Biochemist: The target is a bacterial response regulator: MKKAIKVLLVDDEVDFVNTLAQRLKMRELVVDTVYDGAQALSFIKKIEPDVIVLDLKMPGLHGIDVLREIKNIKPAIQVIILTGHGTEKNAVEAKNLGGFDFLRKPADIDLLVAKIKEAFTEKIERAMTAITFAEEGVFDTAKKIIKKEE

The starting design is a 69-residue minibinder: NRKEDEEEYDKINDIFENILMILADMLAALGKSGKDLELYVEVAELFKKVLPAFKEFRRAWKKKKAAWQ

Predicted structure:
């Protein structure tokens, strides 16, 4: 049974982002779109996506500030930057804030889909690793109880 | 070829993710109920074996892709 990866696209270029959304939906991704940072932050409080594809230069909130706030509110969400106007400083800054990857427009659709899948897999691995730490004490206690009953 | 290898990776990766999600769901359910302590331990043991295998699979794939450059 295949899992559906939920993707939120955040970009103020409406025609571009709506075209991209249709292309990603053809790749069996569940896709929503918003057109600025405030909409993105409002959206994630109601519906948590797995991966956000985020442009940097938008009216209002700059994408770096949006990335910072996304990671503050919902740190498990993976963020991929996709922008036409990115500097190397922006790329380093995005990585330090916990962004998964930094891509330049125009992006190859096959590359973007691969990056979305990699980001989702990283999210799953991190969640599973956290489970091992959270359950460590419970597991050890359970083994001791079972050993005593034998 | 590279395309065939990528498709095979995706299939195996999906299997790992599904197994881990099922095992995680089982751990959550068994931990909440507090019943069947033996099953909880067995599921936890399996989870602790599958997760490192998944991590190694991902690491090996990334190394293989890097060698394609």
């Amino acid at each position: 049974m295949k899992k559906a990866i939920k993707v939120l696209l955040v970009d103020d270029e409406v025609d571009f982002v709506n075209t991209l959304a249709q292309r990603l939906k053809m790749r069996e991704l569940v896709v929503d779109t918003v057109y600025d940072g405030a909409q993105a932050l409002s959206f994630i409080k109601k519906i948590e996506p797995d991966v956000i594809v985020l442009d940097l230069k938008m009216p209002g909130l700059h994408g770096i500030d949006v990335l910072r706030e996304i990671k503050n509110i919902k740190p498990a969400i993976q963020v991929i930057i996709l922008t036409g106007h990115g500097t190397e400083k922006n790329a380093v800054e995005a990585k330090n804030l916990g962004g998964f990857d930094f891509l330049r427009k125009p992006a190859d659709i096959d590359l973007l889909v691969a990056k979305i899948k990699e980001a989702f897999t990283e999210k799953i691995e991190r969640a599973m690793t956290a489970i091992t730490f959270a359950e460590e004490g419970v597991f050890d206690t359970a083994k001791k109880i079972i050993k005593k009953e034998e | 070829n590279r395309k065939e290898d990528e498709e095979e990776y995706d299939k195996i990766n999906d299997i790992f993710e599904n197994i881990l999600m099922i095992l995680a769901d089982m751990l959550a359910a068994l931990g909440k109920s507090g019943k069947d302590l033996e099953l909880y331990v067995e599921v936890a043991e399996l989870f602790k074996k599958v997760l490192p295998a998944f991590k190694e699979f991902r690491r090996a794939w990334k190394k293989k892709k890097a060698a394609w450059q």

Where do they meet?

Structural biologist: The binder's two helices lie against a helical stretch of the target from K117 to I146, near its loop residues M1, K2 and K3. Binder L20, M21, A24, F47 and L51 gather around target M128. On one side, binder L37, Y40 and V41 cover a largely hydrophobic patch around target F139 and A142. On the other, binder F54, K55 and R58 meet a polar stretch around target E125. All structures and outcomes here are computational predictions, untested by experiment.

Biochemist: What does K55→R do in the binder's second helix?

Structural biologist: It underperforms the start in silico. K55 rests against target E125 and hydrogen-bonds to T129, whereas the arginine design cannot be placed reliably. The charge is unchanged, so the bulkier tip may be responsible.

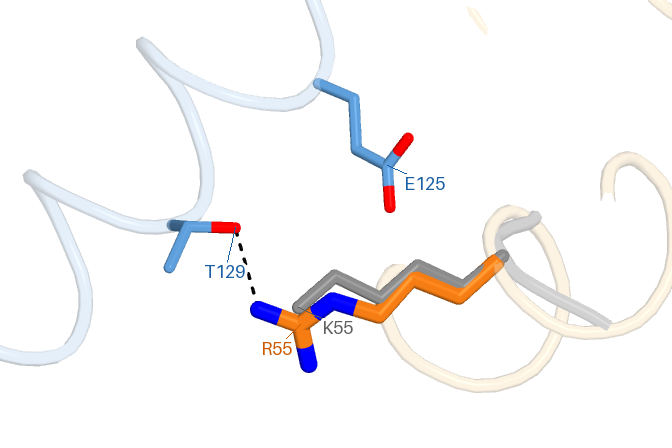
K55→R beside target E125 and T129, with the old side chain gray, the new one orange and target residues blue. The close-ups each come from a single predicted structure, whose polar contacts are dashed; the discussion ignores those that don't recur across predictions.

Biochemist: And G31→K, in the first helix?

Structural biologist: This is predicted to strengthen binding and becomes the current lead. Glycine has no stable partner, but lysine lies against target E135 and forms a salt bridge with it. That pairing apparently outweighs the loss of binder Y40's hydrogen bond to the same glutamate.

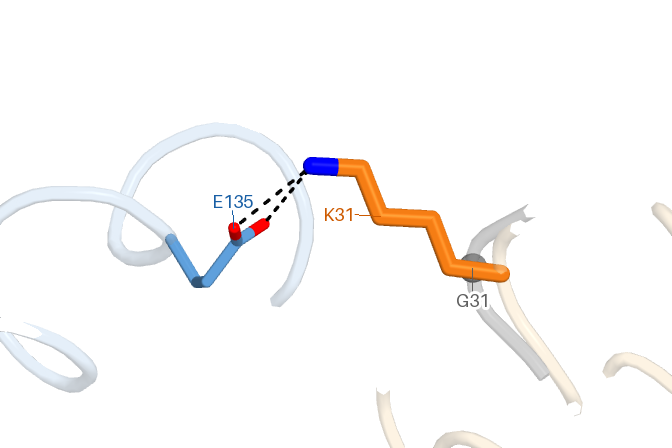
G31→K beside target E135.

Biochemist: How does L51→I fare in the second helix?

Structural biologist: It is predicted to be harmful. Leucine sits against target M128, and with isoleucine no dependable binding arrangement emerges. Branching closer to the backbone may fit this helical position less well.

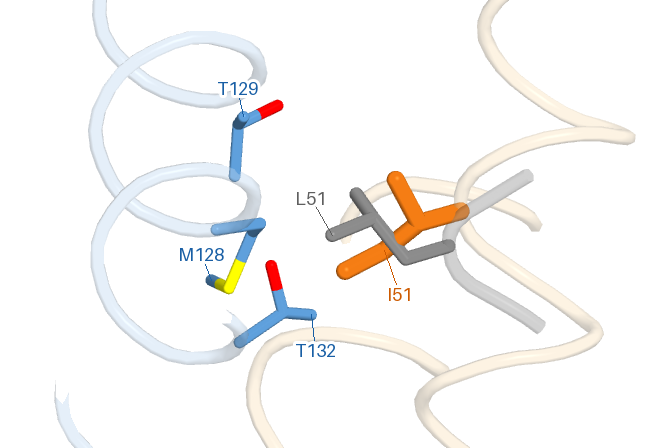
L51→I with target M128, T129 and T132.

Biochemist: What about N18→F in the first helix?

Structural biologist: It makes little difference in silico and is not kept. Asparagine only grazes target M1, while phenylalanine settles against it. Covering this chain end probably offers little.

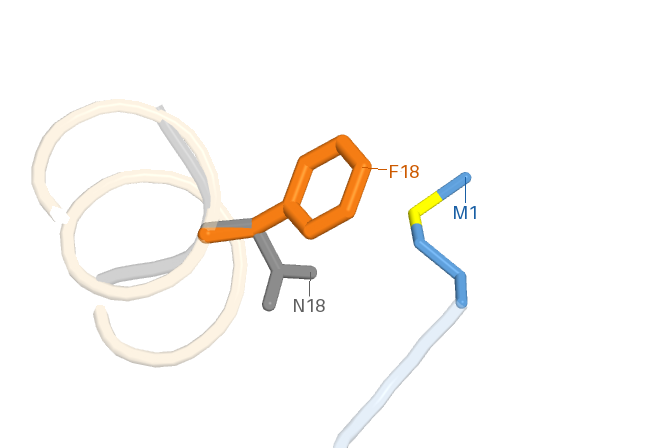
N18→F beside target M1.

Biochemist: And R58→K in the second helix?

Structural biologist: Predicted binding weakens sharply. Arginine lies along target T121 and E125 and forms salt bridges with E122 and E125; the lysine design has no reliable placement. Arginine's broad guanidinium group can probably span the glutamates in a way lysine cannot.

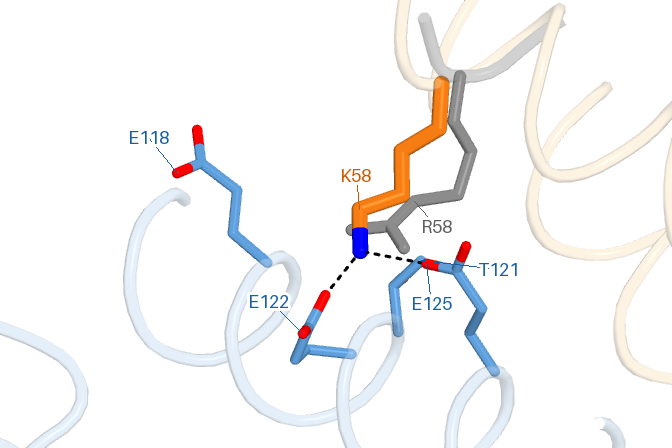
R58→K with target E118, T121, E122 and E125.

Biochemist: What happens with A24→M in the first helix?

Structural biologist: It underperforms badly in silico. Alanine fits against target M128, and methionine leaves the binding arrangement uncertain. There may be room here only for a small side chain.

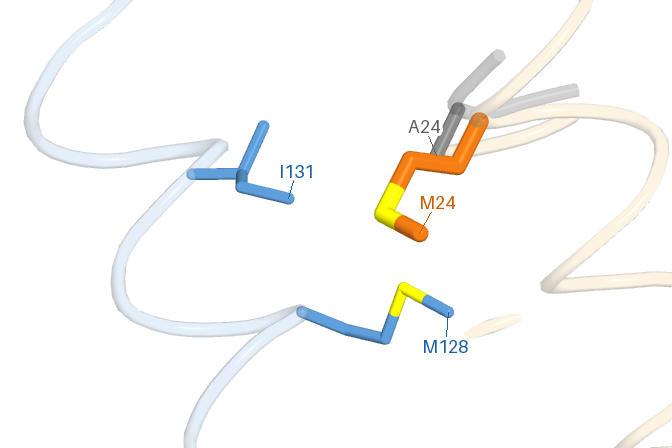
A24→M with target M128 and I131.

Biochemist: Suppose K31→G comes with E38→D in the second helix?

Structural biologist: The pair is predicted to be harmful. Glycine gives up the salt bridge to target E135, aspartate shortens a side chain that only brushes target I146, and no convincing complex results. The lost bridge is a plausible cause, but this design does not separate the substitutions.

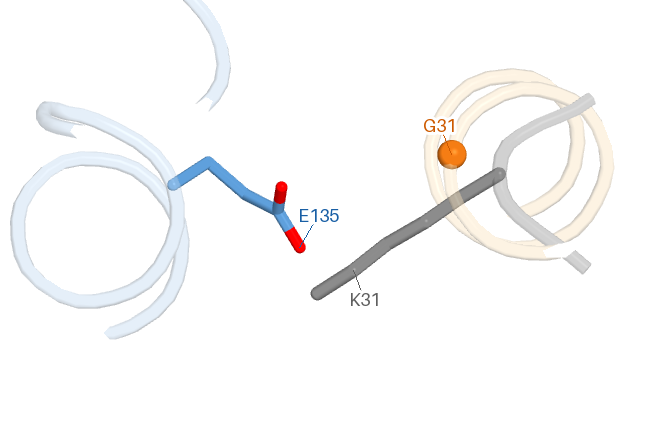
K31→G beside target E135.

Biochemist: How about F54→N in the second helix?

Structural biologist: It is predicted to weaken binding greatly. The ring covers target T121 and E125, and without it the binder's position is unresolved. Even polar residues offer carbon surfaces, which the small, polar asparagine probably covers poorly.

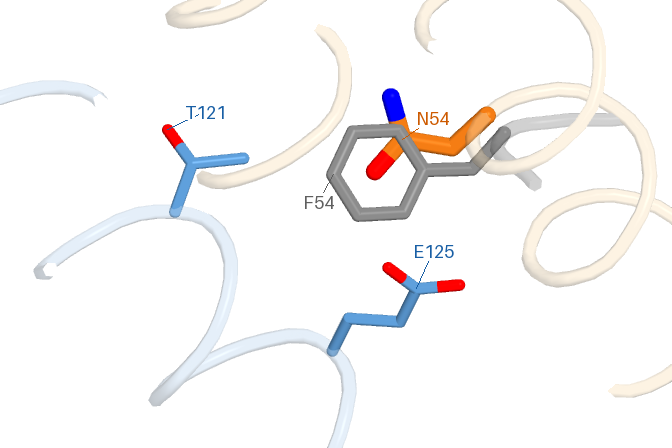
F54→N with target T121 and E125.

Biochemist: And N18→M together with R58→Y?

Structural biologist: That design falls far behind the current lead in silico and cannot be positioned with confidence. N18 has only a glancing contact with target M1, whereas R58 has salt bridges to target E122 and E125 that tyrosine cannot make. I suspect that loss, though neither substitution is isolated.

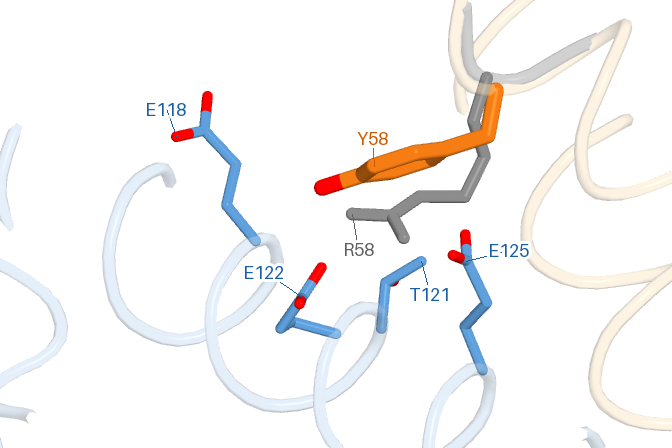
R58→Y laid onto the earlier design's pose, with target E118, T121, E122 and E125.

Biochemist: What does E17→I do in the first helix?

Structural biologist: It strongly outperforms the current lead in silico and takes its place, with K31 retained. Glutamate touches target F120 and I124 and hydrogen-bonds to T121; isoleucine nestles against all of them. A nonpolar side chain seems to suit this mostly hydrophobic patch, even though the hydrogen bond goes and binder M21 loses contact with target M128.

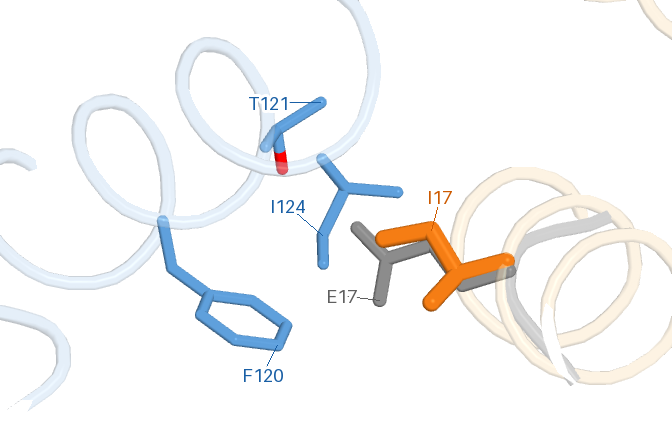
E17→I with target F120, T121 and I124.

Biochemist: And F47→I in the second helix?

Structural biologist: Binding is predicted to weaken. Phenylalanine reaches target M128, I131 and T132, while isoleucine merely skims T132, suggesting insufficient reach. Binder Y40 regains its hydrogen bond to target E135 but leaves A142, and binder L51 picks up target T129.

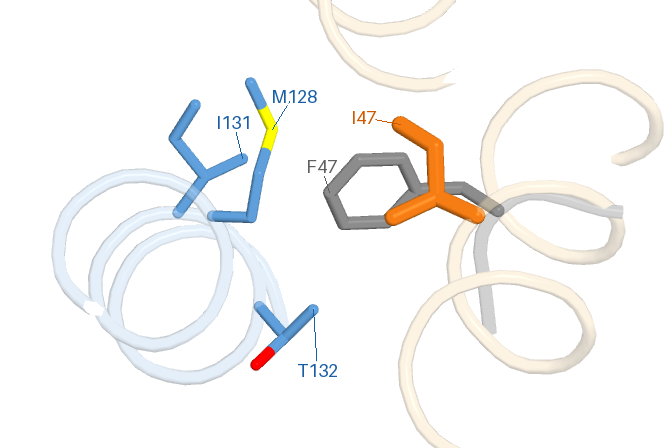
F47→I with target M128, I131 and T132.

Biochemist: What about E38→K with F47→H?

Structural biologist: Together they are predicted to be helpful, and both join the current lead. Histidine keeps a ring against target M128 and I131, while lysine has less contact with target I146 than glutamate does. Binder Y40 gains the hydrogen bond to target E135, binder L51 reaches target T129, and binder E45 trades its salt bridge with target K143 for contact with F139. Neither substitution can take the credit alone.

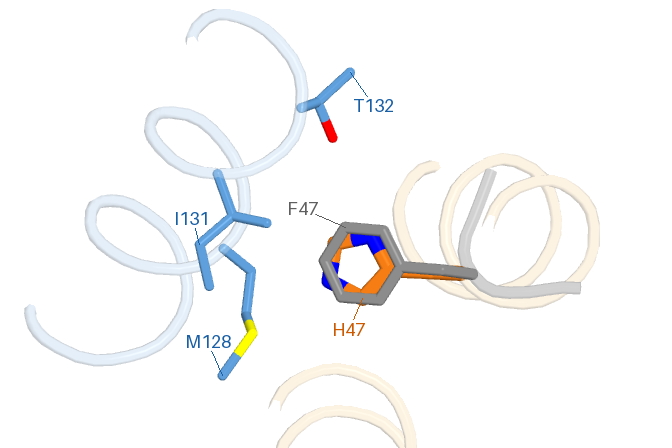
F47→H with target M128, I131 and T132.

Biochemist: How does L51→N compare?

Structural biologist: It underperforms by a wide margin in silico. Leucine contacts target M128 and T129; asparagine still touches M128 and hydrogen-bonds to T129. That bond probably cannot repay the cost of burying a polar amide in leucine's place. Binder D10 also loses its salt bridge to target K117.

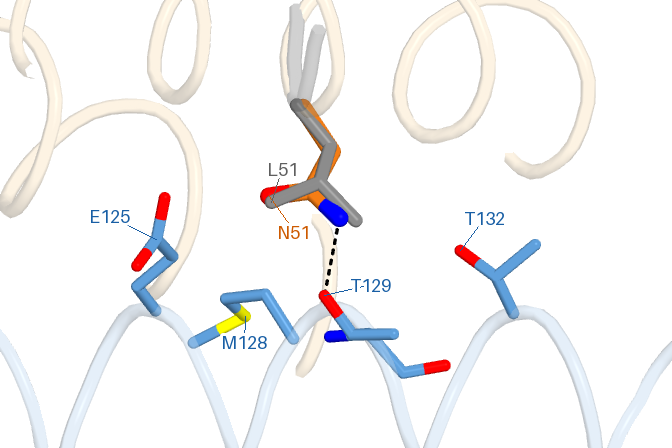
L51→N with target E125, M128, T129 and T132.

Biochemist: And M21→L in the first helix with V41→R in the second?

Structural biologist: The combination is predicted to weaken binding. Position 21 shifts from target K3 to M128, while arginine keeps none of valine's contacts with target F139, A142, K143 and I146. Binder Y40 now leans on target E135, but binder K31 and D10 lose their salt bridges. A long, charged residue may suit valine's hydrophobic seat poorly, although M21→L could contribute.

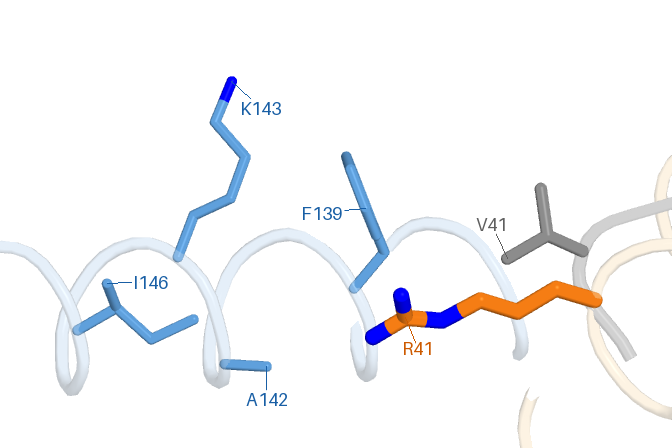
V41→R with target F139, A142, K143 and I146.

Biochemist: What does L51→A do?

Structural biologist: It is predicted to be very harmful. Alanine hardly reaches target M128 and T132, probably leaving a gap where leucine meets M128 and T129. Binder D10 and R58 lose their salt bridges to target K117 and E122, respectively, and binder K55 loses its hydrogen bond to target T129.

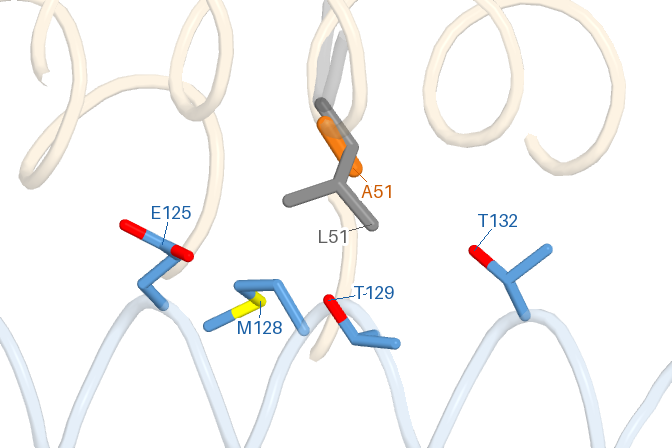
L51→A with target E125, M128, T129 and T132.

Biochemist: How about L37→Y in the second helix?

Structural biologist: It is predicted to be harmless but brings no clear gain, so leucine stays. Both side chains cover target A142, I145 and I146, suggesting that this patch accepts either shape.

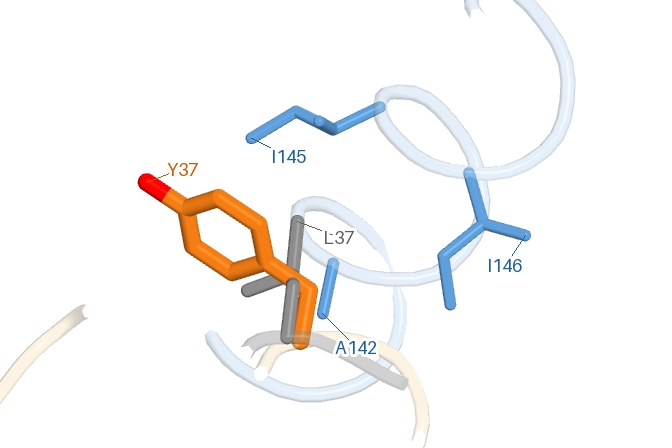
L37→Y with target A142, I145 and I146.

Biochemist: And E8→R in the first helix?

Structural biologist: Predicted binding is essentially unchanged, and the current lead stands. Neither residue has a lasting contact with the target, which probably explains why reversing the charge matters so little.

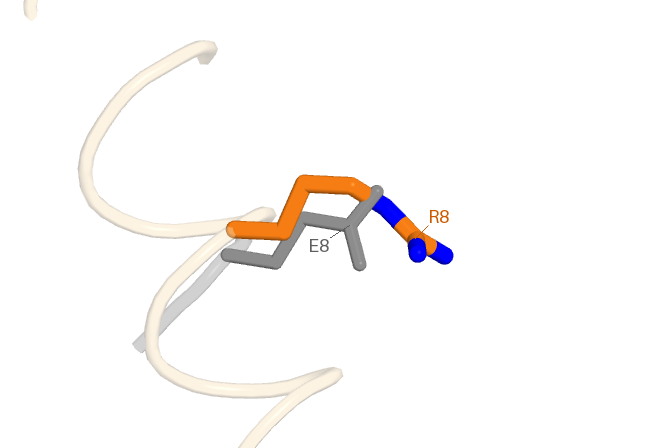
E8→R, with no target residue close enough to be drawn.

Biochemist: What about L51→V with K55→R?

Structural biologist: This design underperforms in silico. Valine keeps target M128 but loses T129, while arginine preserves lysine's contacts and adds a salt bridge to target E125. Binder D10 loses its bridge to target K117, and binder K48 leaves target F139. The new bridge apparently fails to offset these losses, though either substitution could be responsible.

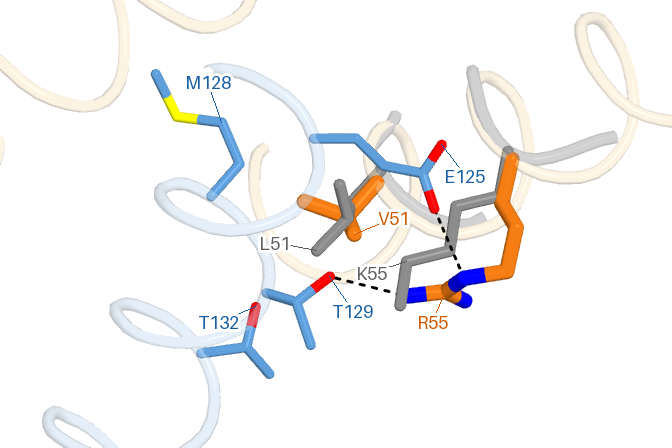
L51→V and K55→R with target E125, M128, T129 and T132.

Biochemist: Which design is best overall?

Structural biologist: The one carrying E17→I, G31→K, E38→K and F47→H. It far outperforms the start in silico, and its interface is predicted with confidence: NRKEDEEEYDKINDIFINILMILADMLAALKKSGKDLKLYVEVAELHKKVLPAFKEFRRAWKKKKAAWQ

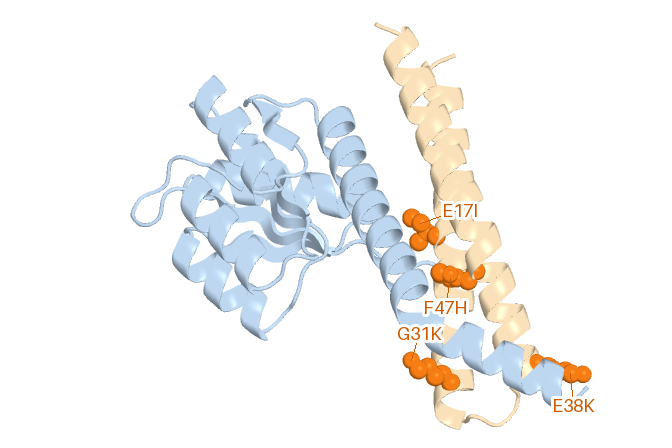
The final complex, with the target pale blue, the binder pale orange and side chains that differ from the start as orange spheres.

Biochemist: So what does this target want from a binder?

Structural biologist: The predictions favor closely fitted hydrophobic contacts flanked by salt bridges. That means a nonpolar isoleucine at binder position 17 against target F120 and I124. Around target M128, it means a small alanine at 24, leucine at 51 and a ring at 47, with histidine supported only alongside K38. Phenylalanine at 54 covers target T121 and E125, and a compact hydrophobic residue at 41 probably suits the patch at target F139. For charge, they favor lysine at 31 facing target E135, arginine at 58 facing E122 and E125, and lysine over arginine at 55.

They argue against crowding position 24, shrinking or reshaping L51 or making it polar, removing the rings at 47 and 54, and treating lysine and arginine as interchangeable. Binder positions 8, 18 and 37 appear more forgiving, at least for the single substitutions considered here.